# An antibody Fv against a heavy metal transporter

The binder covered a patch of strands and loops on a heavy metal transporter from the Terrabacteria group, where exposed hydrophobic side chains lay among polar and charged ones. All structures and binding effects described here were computed, and none was measured experimentally.

Target sequence: MRKIARIENLDCAVCAAKLEKAISDIAGVNAASLNFISQRLSLDINDAEYASAVEKIHKVAKKLEPDCVIKGL

Starting Fv, heavy and light variable domains: VH: EVQLVESGGGLVQPGGSLRLSCAASGFTFSSSDMSWVRQAPGKGLEWVSLIRARRGTTYYADSVKGRFTISRDNSKNTLYLQMNSLRAEDTAVYYCARYPITEDGSYFDVWGQGTLVTVSS VL: DIQMTQSPSSLSASVGDRVTITCQASQDINSFLNWYQQKPGKAPKLLIYDASKLQTGVPSRFSGSGSGTDFTFTISSLQPEDIATYYCQQDDALPITFGQGTKVEIK

Structure prediction before any mutation:
């Protein structure tokens, strides 16, 4: 399943790269692409693991970038 | 009607300084990311700088970093570009552009007419 | 920096012809690719965003496609008012970069 989410309050390229890597490493996430300029998070998530992956995405984001906000998952 | 009007261009000697202004109207300026994009005579488009509406974070092309400063005054609906240590290669038409972010991405949707900066001895 | 290479640099076509311009990115930019039209003496105008989406008010003869590194811009039936230079632009990474432009003329 492909999903496009909005991600706000992420203004640093290094920070975005670390978060992108962390999200791409989540079980059930087949691919992740984070564009902090356009505030887009593009995801390819295994359908069967969708709910679990989304929960982990939010947890990882809160841990690494407490101020960022992910919408549309 | 959304409108952007640049001013402050002109002839300046190398090493000089110039401040460009962009007056915005017809939209909520304080909520909009804004950018400067330039075009040397007969050449293509080159992104110069971007300023976020939220938190005011700024970004610059390497060619201008340390010499140019983008800023905004939300009370005056005005975007600025302070250009210091000007060089001949900074000669260009400077465009002010609105940079909206939507659910599908971001783009330069409204542009001013541009203001010419000429850096010459 | 992400280099954006357009082909061709210029072209001439007759009214009613299909015109195709390509844009190649030096790395995968997903769909973060926009197309602009610039008529002589005027500011650029956004035509296509997100690789394929038509900006409000832009005629349907303009279209875009592609993802990753290879993108295509098409004018399905060239009109006299389409004489302009066309630019692709990426914003997947800073610095934001434009292609070198493609000048379109009428034969």
């Amino acid at each position: 399943m492909r999903k496009i989410a909005r991600i706000e309050n992420l203004d640093c390229a290094v920070c975005a790269a670390k978060l992108e890597k962390a999200i791409s490493d989540i079980a059930g996430v087949n691919a992740a692409s984070l564009n902090f300029i356009s505030q887009r998070l593009s995801l390819d998530i295994n359908d069967a693991e969708y709910a679990s992956a989304v929960e982990k995405i939010h947890k990882v984001a809160k841990k690494l970038e407490p101020d960022c906000v992910i919408k549309g998952l | 009607e959304v409108q952007l009007v640049e001013s402050g261009g002109g002839l300046v000697q190398p090493g000089g300084s110039l401040r460009l202004s962009c007056a915005a109207s017809g939209f909520t300026f304080s909520s909009s990311d804004m950018s400067w994009v330039r075009q040397a005579p007969g050449k293509g488009l080159e992104w110069v700088s971007l300023i976020r509406a939220r938190r005011g974070t700024t970004y610059y092309a390497d060619s201008v970093k340390g010499r140019f400063t983008i800023s905004r005054d939300n009370s005056k609906n005005t975007l600025y570009l302070q250009m210091n240590s000007l060089r001949a290669e900074d000669t260009a038409v400077y465009y002010c552009a609105r940079y909206p972010i939507t659910e599908d991405g971001s783009y330069f949707d409204v542009w001013g007419q541009g203001t010419l900066v000429t850096v010459s001895s | 920096d992400i280099q954006m290479t357009q082909s061709p640099s210029s072209l001439s076509a007759s009214v009613g012809d299909r015109v195709t311009i390509t844009c190649q990115a030096s790395q995968d930019i997903n769909s973060f690719l926009n197309w602009y039209q610039q008529k002589p003496g005027k500011a650029p105008k956004l035509l296509i965003y997100d690789a394929s989406k038509l900006q409000t008010g832009v005629p349907s003869r303009f279209s875009g496609s592609g993802s990753g590194t290879d993108f295509t811009f098409t004018i399905s039936s060239l009109q006299p008012e389409d004489i302009a230079t066309y630019y692709c632009q990426q914003d997947d990474a800073l610095p934001i970069t434009f292609g070198q432009g493609t000048k379109v003329e009428i034969k």

Numbering is sequential along each chain. H: and L: mark the antibody's heavy and light chains, and unprefixed residues belong to the target. At the start, CDR-H2 faced the Asn9–Asp11 loop and reached Phe36 and Ile37, while CDR-H3 and the light chain gathered around Asn35–Arg40. Each round was compared with the baseline, the best design up to that point.

1. H:R52V with L:L94F gave a large predicted loss. In CDR-H2, H:Arg52 had formed a salt bridge with Asp11, hydrogen-bonded to the backbone of Phe36 and Ile37, and leaned on Ile37. L:Leu94 in CDR-L3 had rested against Phe36 and Ile37. The variant could not be placed reliably on the target. Valine cannot supply arginine's polar bonds, and phenylalanine may have crowded the site, but the two effects were inseparable.

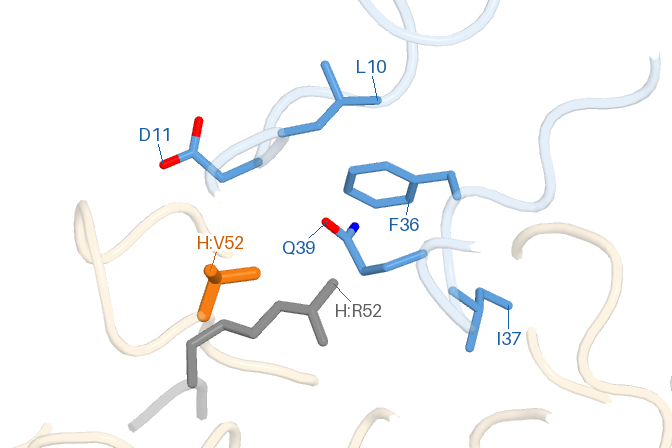
H:R52V near Asp11, Phe36 and Ile37, with the old side chain in gray, the new in orange and target residues in blue. Each close-up shows one of several predicted models, with close polar atoms joined by dashes; the discussion ignores those that don't recur across predictions.

2. H:Y99F, in CDR-H3, was predicted to be neutral, and the baseline stood. Both rings lay against Ile37, suggesting that the tyrosine hydroxyl added little.

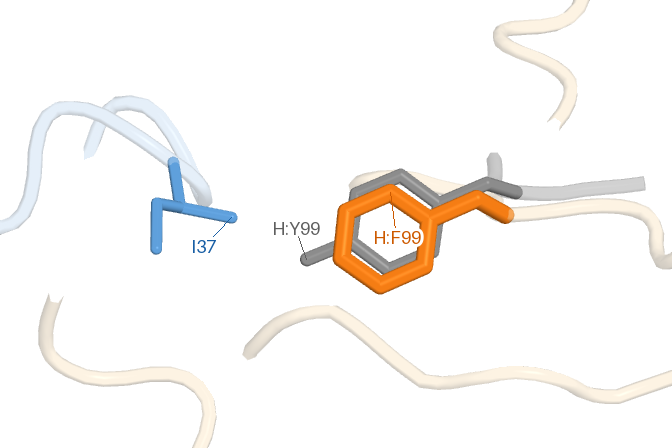
H:Y99F beside Ile37.

3. H:Y99V with H:S106T came out far behind in the prediction. The original CDR-H3 residues had touched Ile37 and Ser38, respectively, and the variant had no dependable binding pose. Valine may have been too short to replace the ring, or threonine's extra methyl may have fitted poorly beside Ser38.

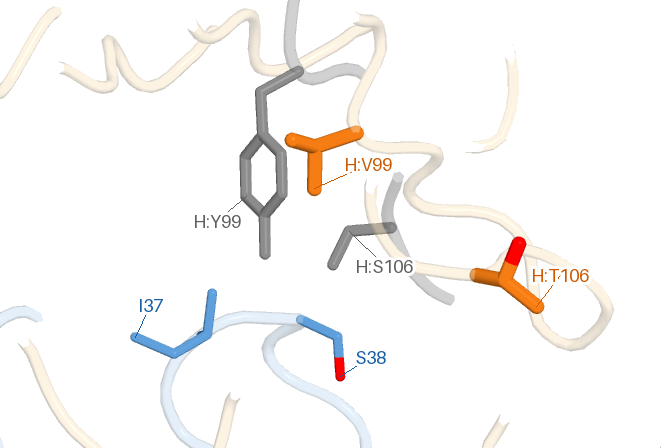
H:Y99V and H:S106T with Ile37 and Ser38.

4. For H:I101V with H:S106R, the predicted effect was strongly negative. H:Ile101 had lain against Ser38 and Gln39, and H:Ser106 against Ser38. No convincing pose emerged. A long, charged arginine could have been hard to accommodate where serine sat, although trimming the isoleucine may also have contributed.

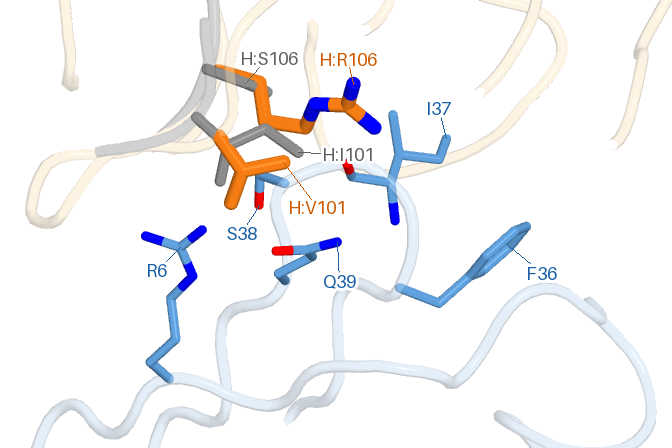
H:I101V and H:S106R, laid onto the earlier design's pose, near Arg6, Ile37, Ser38 and Gln39.

5. H:I101T with L:D92N produced a predicted gain and became the baseline. H:Thr101 kept the contacts with Ser38 and Gln39 and added a backbone hydrogen bond to Arg6. Position 92 in CDR-L3 only grazed Asn35 and Ile37, before and after. The gain came despite the loss of the H:Arg52–Asp11 salt bridge, the H:Asp104 backbone bond to Arg40 and the L:Leu94 contact with Phe36. Threonine plausibly suited its polar surroundings better than isoleucine, but this round alone could not assign the credit.

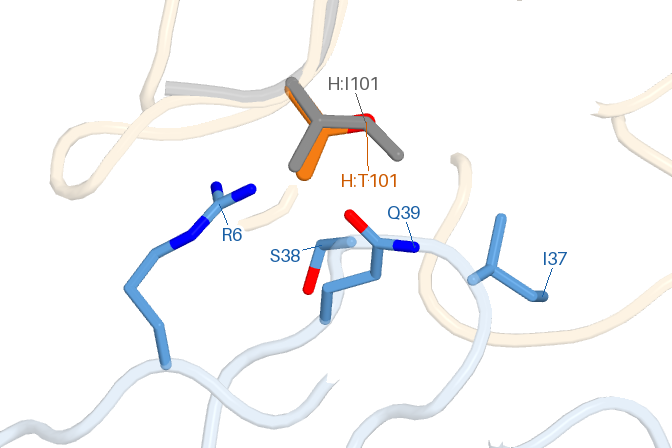
H:I101T among Arg6, Ser38 and Gln39.

6. H:T57R, in CDR-H2, was expected to reduce affinity. Threonine's hydrogen bond to Asp11 gave way to a salt bridge, and L:Leu94 regained Phe36, but H:Arg55 lost its hydrogen bond to the Asn9 backbone. Another arginine in a loop that already held three may have disturbed its neighbors.

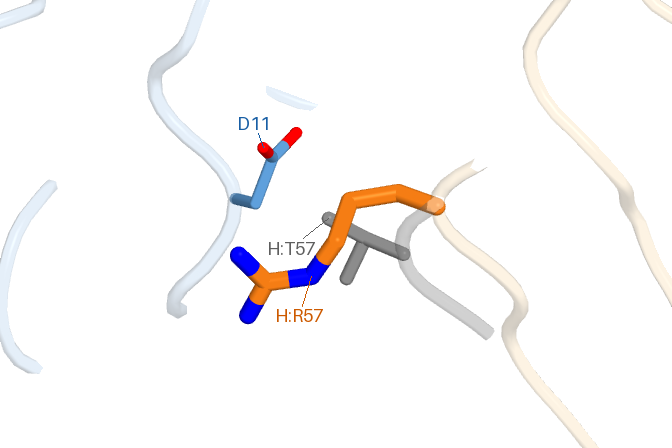
H:T57R beside Asp11.

7. H:P100D came out ahead in the prediction and was carried forward. Neither proline nor aspartate at this CDR-H3 position touched the target consistently, though L:Phe32 gained a contact with Ser38. The contacts did not clearly explain the result. Removing proline's backbone constraint may have let the loop settle differently.

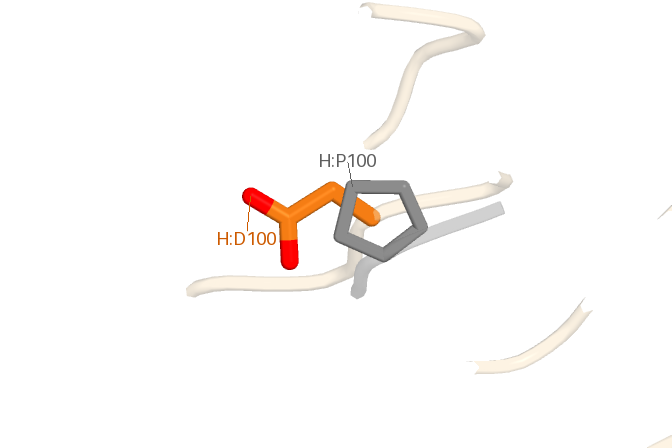
H:P100D, with no target residue close enough to be drawn.

8. H:R52L with H:T101A was predicted to be highly deleterious. In this baseline, H:Arg52 bonded to the Phe36 and Ile37 backbone and touched Ile37 and Gln39. H:Thr101 hydrogen-bonded to Arg6 and Gln39 and sat against Ser38. Neither new side chain could form hydrogen bonds, which may explain why no reliable pose was found.

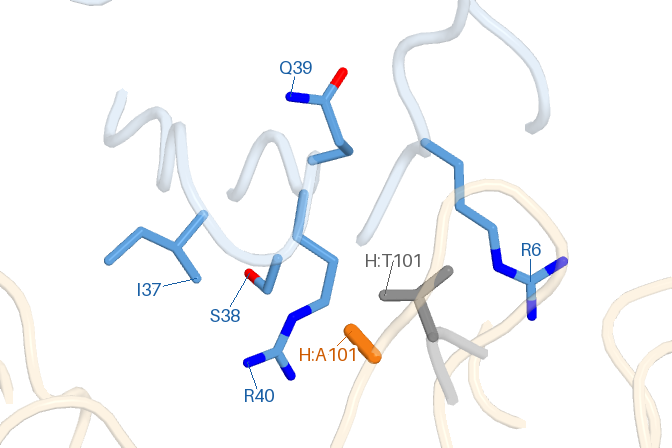
H:T101A near Arg6, Ser38 and Gln39.

9. H:R52W caused a large predicted loss on its own. The complex could no longer be modelled with confidence. Tryptophan offered ample hydrophobic surface, but its rigid ring probably could not reproduce arginine's reach and multiple hydrogen-bond donors at the Phe36–Ile37 backbone.

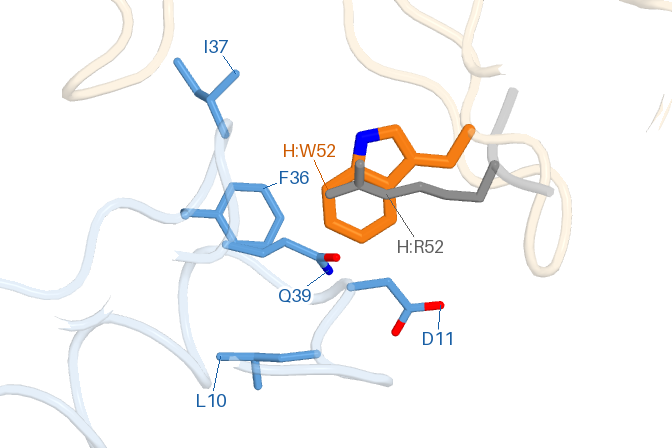
H:R52W near Asp11, Phe36, Ile37 and Gln39.

10. The predicted effect of L:F32Y, in CDR-L1, was positive, and the variant became the baseline. Tyrosine lay against Asn35, Ser38 and Arg40, just as phenylalanine had. Its hydroxyl may have suited these polar neighbors, but no new hydrogen bond appeared to account for the gain.

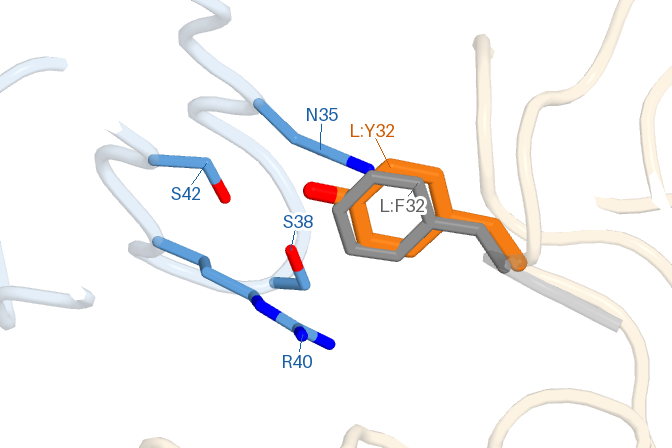
L:F32Y with Asn35, Ser38, Arg40 and Ser42.

11. L:N92D, restoring the starting residue, made essentially no difference in the prediction, and asparagine was retained. Either side chain merely brushed Asn35 and Ile37. This pointed to H:I101T as the likelier source of the gain in round 5.

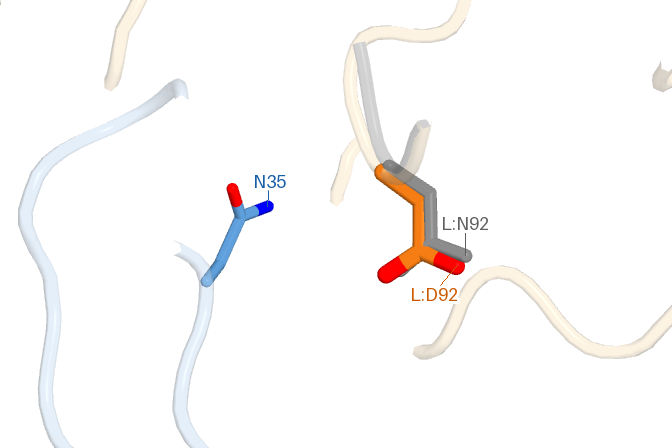
L:N92D near Asn35.

12. H:Y99R was expected to reduce affinity sharply. Tyrosine had covered Ile37, whereas the arginine variant yielded no trustworthy pose. Given that phenylalanine was tolerated, this hydrophobic spot appeared to prefer an aromatic ring to a flexible, charged chain.

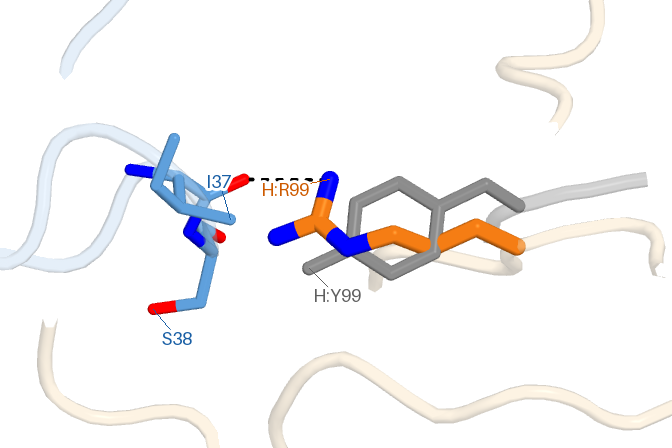
H:Y99R near Ile37 and Ser38.

13. H:R52L with L:L94F fell far behind in the prediction. H:Arg52 had by now recovered its salt bridge with Asp11 alongside its backbone bonds, and L:Leu94 touched Ile37. The variant's placement was again uncertain. Losing the arginine could have been enough, judging from round 9, so the effect of phenylalanine remained unresolved.

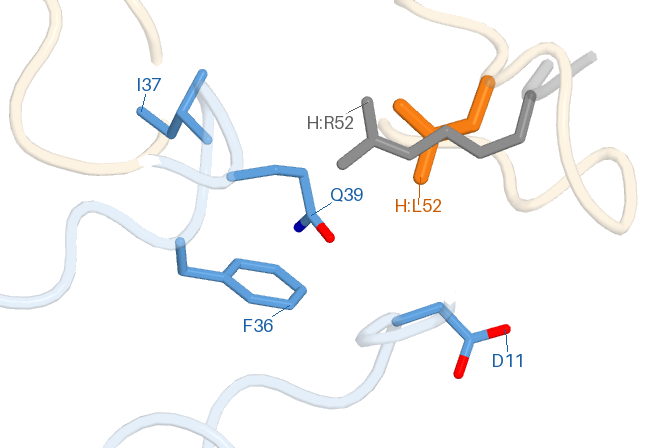
H:R52L near Asp11, Phe36, Ile37 and Gln39.

14. H:T101V with L:N92D was predicted to be deleterious. Valine touched Ser38 and Gln39 but lost threonine's hydrogen bonds to Arg6 and Gln39, while L:Asp92 stayed peripheral. H:Arg52 also lost contact with Gln39, and H:Arg55 lost a salt bridge with Asp67. L:N92D alone had been neutral, and valine resembles threonine in shape, so the missing hydroxyl was the likely cause.

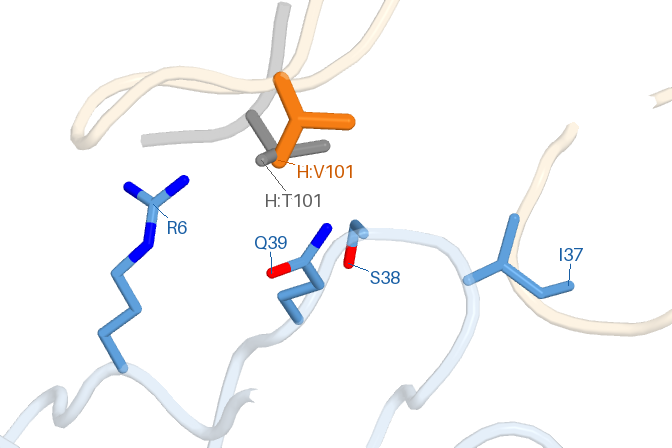
H:T101V among Arg6, Ser38 and Gln39.

15. H:D104V with L:D91S led to a large predicted loss. In CDR-H3, H:Val104 made a backbone hydrogen bond to Arg40, which aspartate had only skimmed. In CDR-L3, L:Ser91 kept the backbone bond to Asn35 and added one to Ser38, and H:Ser106 also bonded to Ser38. However, H:Thr101 lost its side-chain hydrogen bonds to Arg6 and Gln39, now simply resting on Gln39, and H:Arg52 no longer packed against Ile37. These losses, or the removal of two negative charges from the region facing Arg40, may have outweighed the new bonds.

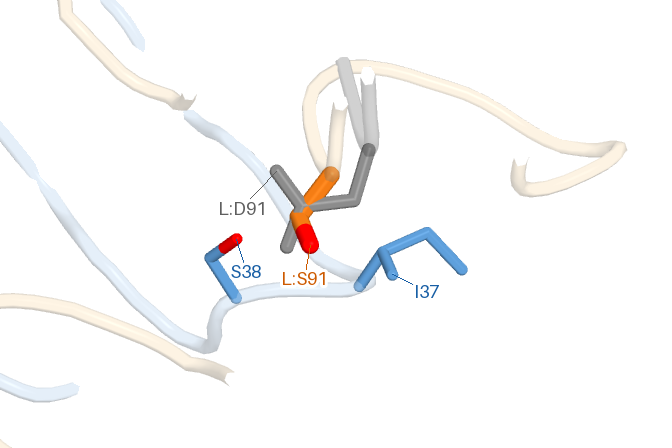
L:D91S near Ile37 and Ser38.

The best design was the round 10 baseline, carrying H:P100D, H:I101T, L:F32Y and L:D92N. It came out far ahead of the start in the prediction, with moderate confidence in the modelled interface.

Final Fv: VH: EVQLVESGGGLVQPGGSLRLSCAASGFTFSSSDMSWVRQAPGKGLEWVSLIRARRGTTYYADSVKGRFTISRDNSKNTLYLQMNSLRAEDTAVYYCARYDTTEDGSYFDVWGQGTLVTVSS VL: DIQMTQSPSSLSASVGDRVTITCQASQDINSYLNWYQQKPGKAPKLLIYDASKLQTGVPSRFSGSGSGTDFTFTISSLQPEDIATYYCQQDNALPITFGQGTKVEIK

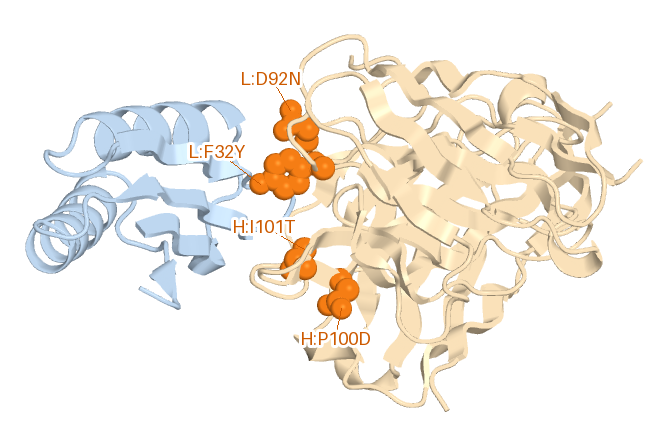
The final complex, with the target in pale blue, the binder in pale orange and side chains that differ from the start as orange spheres.

## What the target wants from a binder

The predictions favored arginine at H:52, linking Asp11 to the Phe36–Ile37 backbone, and an aromatic ring at H:99 over Ile37. They preferred threonine at H:101, bonding to Arg6 and Gln39, and tyrosine at L:32, against Asn35, Ser38 and Arg40. H:Thr57 did better than arginine at Asp11, and aspartate did better than proline at H:100, apparently indirectly. L:92 accepted asparagine or aspartate.

H:Arg54, H:Arg55 and H:Tyr59 held the Glu8–Asp11 stretch, and L:Asp50 paired with Arg40, though none was varied. H:Ser106, H:Asp104, L:Asp91 and L:Leu94 were changed only in losing pairs, so keeping them is prudent but their individual needs remain unknown.

Overall, the predictions argued against hydrophobic replacements at H:52 and H:101, against giving up the ring at H:99, and against adding a salt bridge or hydrogen bond at the expense of established contacts.